# Side-chain swaps in a nanobody against UPF0201 protein ENU05_01125

An arginine stands on a beta strand of our target, with aromatic rings and a row of glutamates for neighbors. A binder that approaches it has to deal with positive charge, negative charge and greasy surface in one small area. The target is the UPF0201 protein ENU05_01125 from Nitrososphaerota, and the binder is a 123-residue nanobody.

Target sequence: MHVSIRSEIKPTEDEEKLLRAIRKIFPDVEFKINESYGRRFFIGESSEISSLKYVKENWRRRKVRSTAARLLREAVRPGIVSMRLSKQAAYVGVASILDFDEEPAIGSIEVEIETSDPEELIKWLTS

Starting nanobody: EVQLVESGGGLVQPGRSLTLSCAASGFTVGSYEMGWYRQAPGKQRELVAAINVQGTEYADSVKGRFTISRDNAKNSIYLQMNSLRPEDTALYYCAKARHPFQLLPPPENVDYWGQGTQVTVSS

This is the structural model for those sequences.
Amino acid sequence: MHVSIRSEIKPTEDEEKLLRAIRKIFPDVEFKINESYGRRFFIGESSEISSLKYVKENWRRRKVRSTAARLLREAVRPGIVSMRLSKQAAYVGVASILDFDEEPAIGSIEVEIETSDPEELIKWLTS
Amino acid sequence: EVQLVESGGGLVQPGRSLTLSCAASGFTVGSYEMGWYRQAPGKQRELVAAINVQGTEYADSVKGRFTISRDNAKNSIYLQMNSLRPEDTALYYCAKARHPFQLLPPPENVDYWGQGTQVTVSS
């Protein structure tokens, strides 16, 4: 299992503020800046399911697990569980999963999780 | 099992075109940065073109002549090579980055290589 996290640093954004927001959601993940195609990104990776514990607990406390499960199942691909999280919500420590038709102009926090059993992971995240 | 199978190489005259194909199995090409590398005899393997969901990137030596593309329905990537030159002669490899959001290069980010397809540009 492998967790990959990316968020573009838009030219109009405060880089340090964005990093702090992402670290609220993924406190056990180290992030670095990559530049690709003239764009800058925070990239974080982890092989530990514990890197997702804050997301799981945040969804449980906020009572949004059934909505999150539906959105995760709608985005699932062979061997991959995907989600996009709101940057705006992350600034206040909230893991708010974006619906497929939500396209914030400032972008999102993208999460791609490689797993041999996507359904088992979705159940764990939303239990 | 992950496999990358290149095809479309051959012997062509300078100025002509070729299209290389790379069919992938065992993973979804759209989830990873994919690329074409090439290796001429006696030279190091070099990145020619890369593609992910955010865009494409090219080596300076091929900009304006080569185009990388992706077909998610066929789980494949392509390299359209126009205005071929003798210095484009090489073994061309399809490559997959190790994890989502990892970039090509350097070579340690390449998870899997194809076996290569030969392109020879000669009169």

All structures and effects on binding described here are computed, not measured. Residues are numbered sequentially along each chain, without an antibody numbering scheme.

The arginine is target R6, and the glutamates are E110, E112 and E114. In the starting model, the nanobody's CDR3 loop lies across the strands that carry them. CDR2 meets target R6, Y37, R39 and F41, while CDR1 reaches target R77 and E114. Each mutant makes one swap in the baseline, the best design so far, and is compared with it.

## Q54R

The Q54R mutant is predicted to bind about as well as the start. In CDR2, the binder's Q54 rests against target R6 and F41 and hydrogen-bonds to R39. Arginine instead forms a salt bridge with target E110, but also brings its positive charge close to R6 and R39. Attraction and repulsion may roughly cancel, and the swap is not kept.

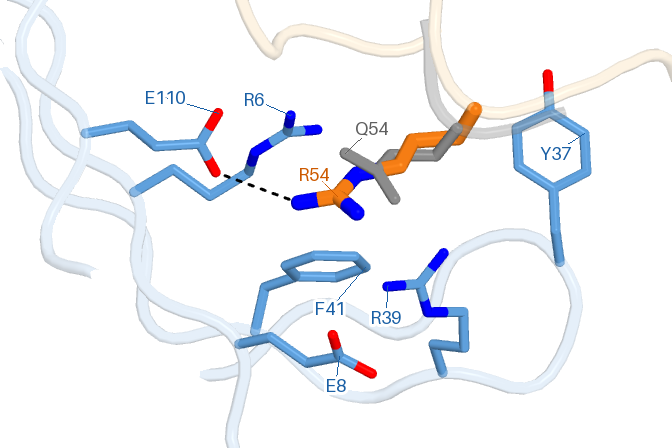
Q54R, with the old side chain in gray, the new one in orange, and target residues including R6, R39, F41 and E110 in blue. In every panel, a dashed line is a polar contact in that particular model; the text follows the consensus of the predictions, so the two can differ.

## F101D

In the F101D mutant, predicted recognition of the target is far poorer than in the baseline. The binder's F101, in CDR3, spreads its ring over target S4, I5, R6, E110 and E112. With aspartate there, the nanobody cannot be placed reliably on the target. A short acid probably covers too little of this surface and is repelled by the glutamates. F101 stays.

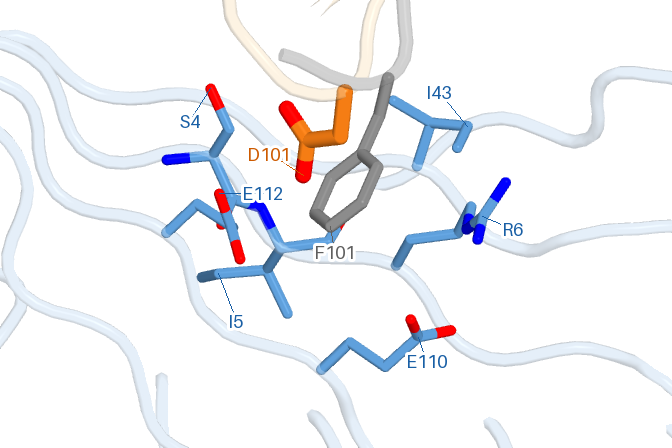
F101D laid onto the baseline's pose, beside target S4, I5, R6, E110 and E112.

## F101E

The swap is F101E, and the computed verdict is strongly destabilizing for binding. Glutamate reaches farther than aspartate, yet this mutant also lacks a dependable binding pose. The extra length apparently cannot replace the ring's broad contact, and the charge is still a poor match for target E110 and E112.

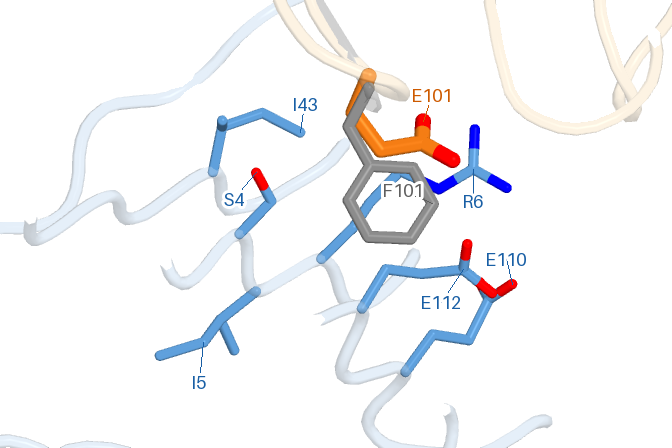
F101E overlaid on the baseline's pose, with target S4, I5, R6, E110 and E112.

## Q54V

Q54V probably makes a better binder, according to the prediction. The binder gives up glutamine's hydrogen bond to target R39 and its contact with R6, and valine nestles against target Y37, R39 and F41. Aromatic rings and the hydrocarbon stem of an arginine can offer a fairly greasy surface, which plausibly suits a compact nonpolar side chain. Q54V joins the baseline.

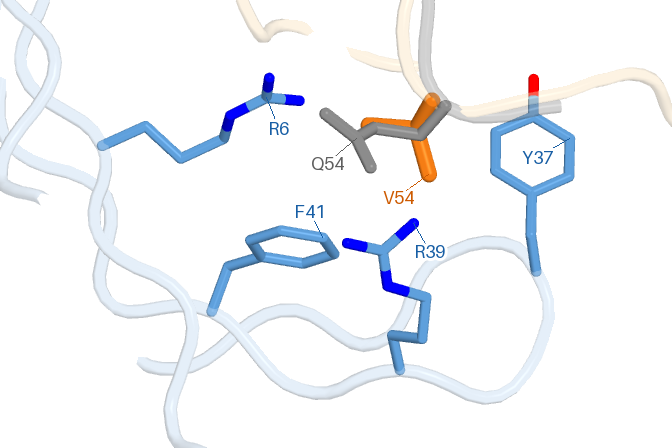
Q54V among target R6, Y37, R39 and F41.

## P100Q

With P100Q, predicted binding weakens sharply. The binder's P100 lies against target E112 and E114, and its backbone hydrogen-bonds to target S4. The glutamine mutant yields no trustworthy pose, so its contacts cannot be read. Proline restricts the backbone, and it may hold CDR3 in the shape that presents that hydrogen bond. The baseline keeps it.

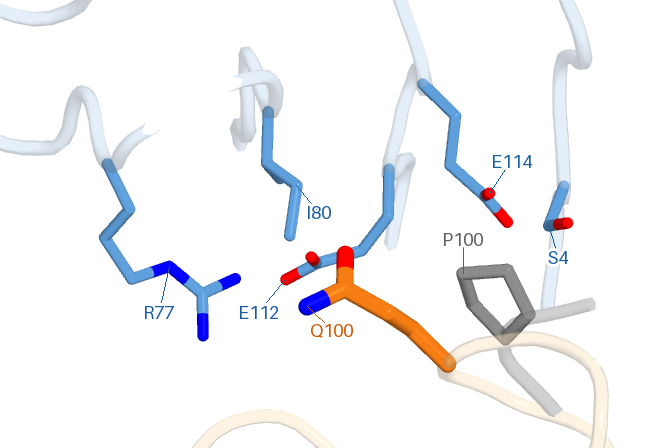
P100Q near target S4, R77, I80, E112 and E114.

## H99V

Against this target, H99V is predicted to be highly unfavorable. The binder's H99, also in CDR3, touches target H2 and hydrogen-bonds to E114. Valine has neither a ring nor a polar group, and the modelled complex becomes uncertain. Losing the link to E114 is a reasonable explanation, and the swap is dropped.

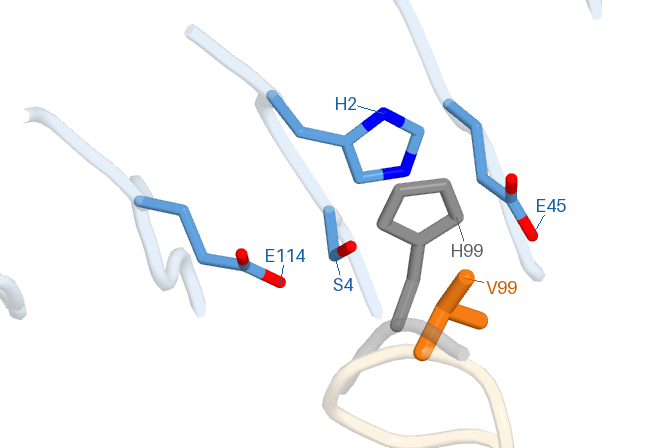
H99V with target H2, S4, E45 and E114.

## P105L

The P105L mutant comes out of the calculation essentially level with the baseline. Neither proline nor leucine at this CDR3 position makes lasting contact with the target, which likely explains the indifference. Belonging to a binding loop does not automatically put a residue in the interface. P105 is retained.

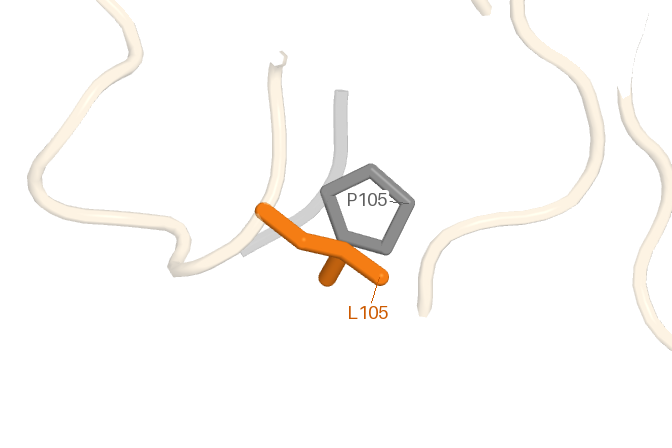
P105L, with no target residue close enough to draw.

## Q102G

In the Q102G mutant, modelled recognition falls far below the baseline's. The binder's Q102 only grazes target E45, yet glycine leaves the nanobody without a convincing pose. That slight contact does not explain so large a loss. Glycine may make CDR3 too flexible right beside F101, and the glutamine stays.

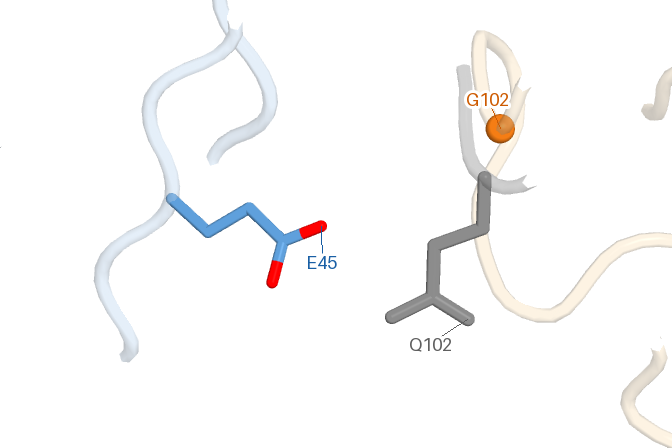
Q102G beside target E45.

## T28P

For T28P, the predicted effect on binding is stabilizing. In CDR1, the binder's T28 merely brushes target P78, whereas proline settles against target R77 and I80. Elsewhere, binder L103 loses its contact with target S36. The new packing, perhaps helped by a stiffer CDR1, seems to outweigh that loss. The baseline now carries T28P and Q54V.

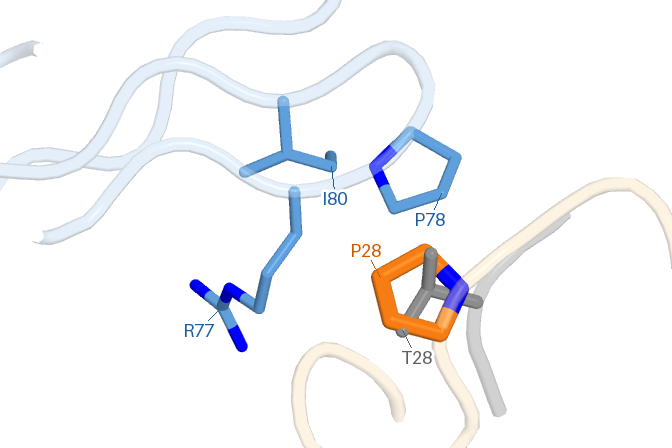
T28P with target R77, P78 and I80.

## G30R

G30R is expected to make a worse binder. The binder's G30, in CDR1, has only a glancing contact with target R77. Arginine makes fuller contact with that residue, but puts one positive charge next to another. Repulsion probably costs more than the packing gains, though losing glycine's backbone freedom could also matter. The swap is left behind.

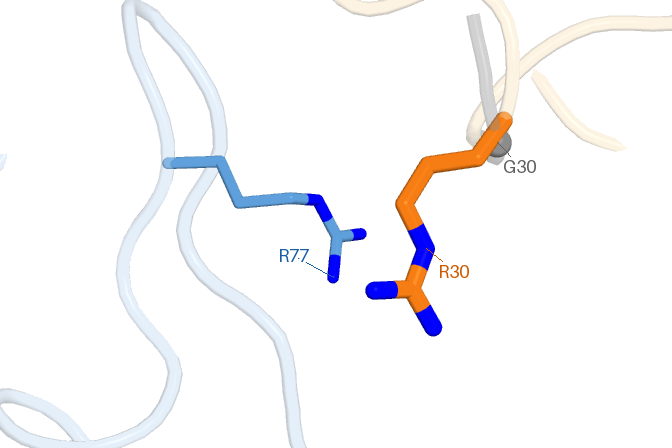
G30R next to target R77.

## H99Y

With H99Y, computed binding drops steeply. Tyrosine preserves the binder's contact with target H2 but loses histidine's hydrogen bond to E114. A hydrogen bond from binder Q102 to target E45, present in the current baseline, disappears too. An aromatic ring alone seems insufficient, perhaps because tyrosine carries its polar group too far out. H99 remains.

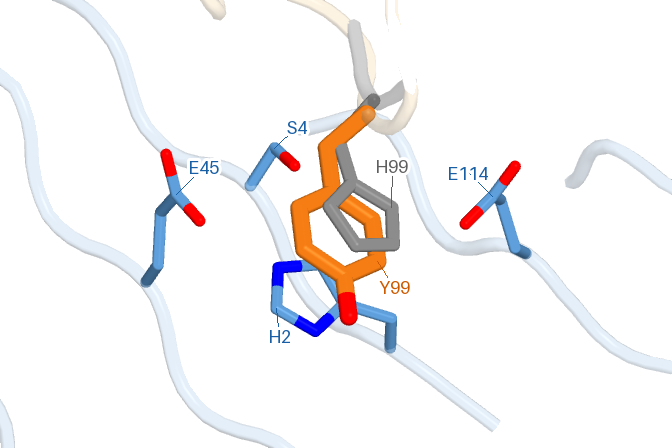
H99Y among target H2, S4, E45 and E114.

## V53D

For this target, V53D is a favorable swap in the prediction. The binder's V53, in CDR2, hardly reaches target R6, while aspartate forms a salt bridge with it. The acid also comes near target E110, a possible penalty. A small polar residue may suit these charged surroundings better than valine, though this comparison alone cannot separate charge from polarity. V53D joins T28P and Q54V in the baseline.

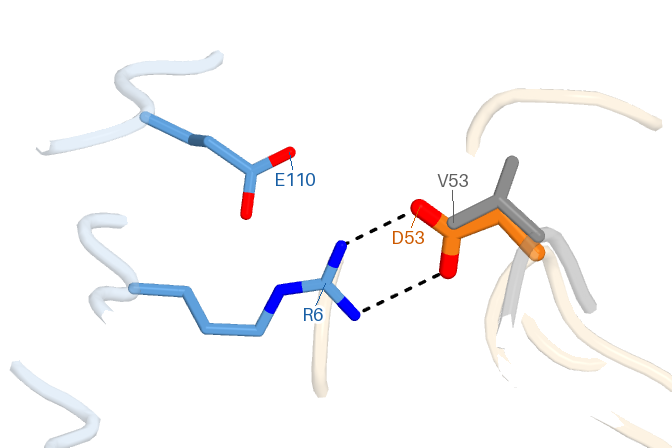
V53D with target R6 and E110.

## F101Q

The F101Q swap is predicted to be severely detrimental. Glutamine still touches target S4, R6 and E112, but loses the ring's contacts with I5 and E110. A new contact between binder S31 and target I80 does not make up the difference. Since a neutral replacement also fares badly, charge is unlikely to be the whole story at position 101. The large, flat, nonpolar ring appears to matter, and it is kept.

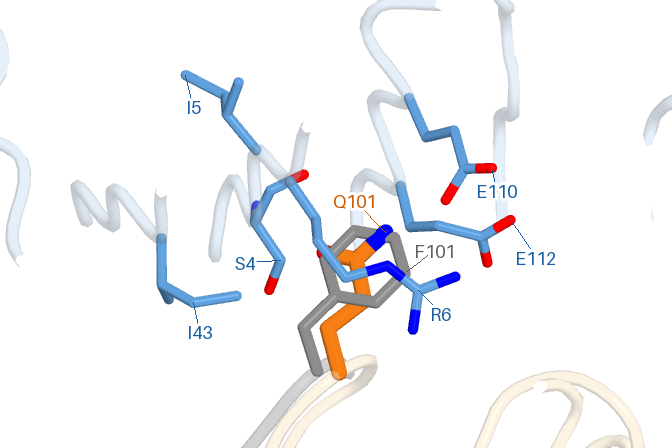
F101Q against target S4, I5, R6, E110 and E112.

## D53N

In the D53N mutant, predicted recognition is about equal to the baseline's. Asparagine gives up the salt bridge to target R6 and has no persistent target contact, while binder S31 gains a contact with target I80.

The salt bridge therefore looks dispensable. Removing the charge also removes any repulsion from target E110, so the effects may offset each other. Alternatively, much of the benefit at this position may come from replacing valine with something small and polar. The baseline keeps D53.

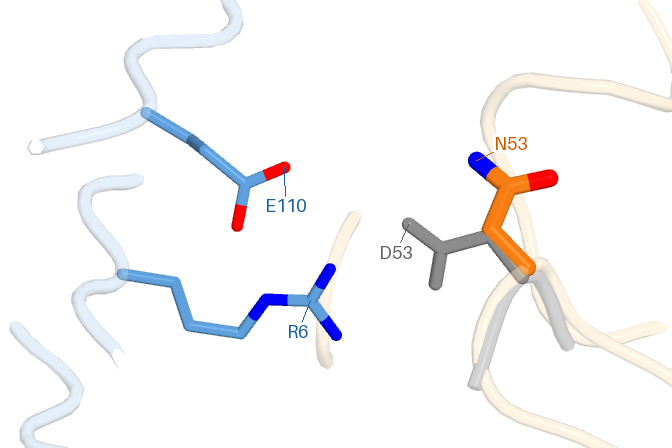
D53N near target R6 and E110.

## H99N

The change to asparagine, H99N, is computed to destabilize binding greatly. Like tyrosine, it stays in touch with target H2 but loses the hydrogen bond to E114, and binder Q102 again loses its bond to target E45. Asparagine can donate hydrogen bonds, so polarity alone seems insufficient. Taken with valine and tyrosine, this suggests that histidine's particular reach and geometry matter. The swap is discarded.

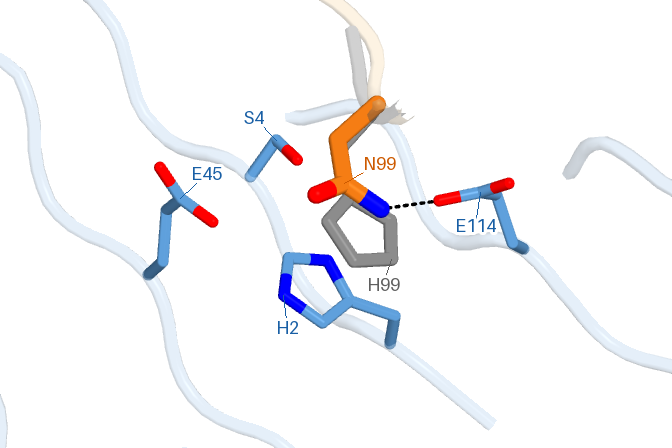
H99N beside target H2, S4, E45 and E114.

## P100R

Paired with the target, P100R is predicted to be very unfavorable. Arginine touches target E112 and forms a salt bridge with it, but the binder loses proline's backbone hydrogen bond to S4 and its packing against S4 and E114. The new charge also sits near target R6 and R77. As with glutamine, losing proline's shape is a likely cause, here perhaps compounded by repulsion. P100 stays.

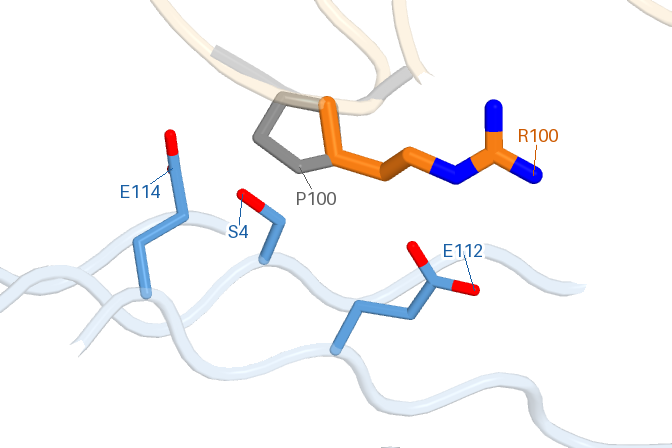
P100R with target S4, E112 and E114.

## The design with T28P, V53D and Q54V

The best design of the series combines T28P, V53D and Q54V. It is predicted to bind far better than the start, although confidence in its modelled interface is only moderate.

Final nanobody: EVQLVESGGGLVQPGRSLTLSCAASGFPVGSYEMGWYRQAPGKQRELVAAINDVGTEYADSVKGRFTISRDNAKNSIYLQMNSLRPEDTALYYCAKARHPFQLLPPPENVDYWGQGTQVTVSS

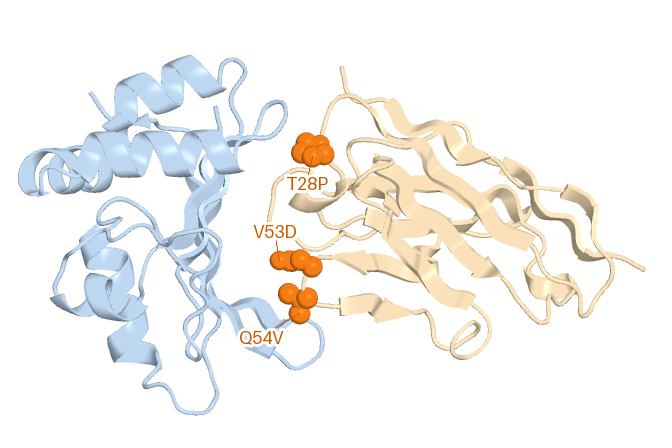
The whole final complex, with the target in pale blue, the binder in pale orange, and the side chains that differ from the start as orange spheres.

## What this target wants from a binder

The predictions favor an intact CDR3 core at binder positions 99 to 102, where every swap tried is very costly. Position 99 prefers histidine, which touches target H2 and hydrogen-bonds to E114. Position 100 prefers proline, with its backbone bonded to target S4. Position 101 prefers phenylalanine's broad ring across the strands bearing target R6 and E112. At 102, glutamine hydrogen-bonds to target E45, though glycine is the only alternative tested.

Around that core, the predictions favor compact side chains matched to their surroundings. Proline at binder position 28 rests on target I80, and valine at 54 fits against target Y37, R39 and F41. At 53, near target R6, a small polar residue is preferred, with aspartate and asparagine about equal. Binder S31 and Y32 add hydrogen bonds, the former to target R77 and E112 and the latter to E114, but no swap tests their importance.

The same predictions argue against acids or glutamine at binder position 101, glycine at 102, and arginine close to the target's own arginines. Arginine brings no predicted gain at binder position 30, 54 or 100, even where it finds a glutamate partner. On a surface with such mixed charges, weigh any new salt bridge against the like charges nearby and the contacts it displaces.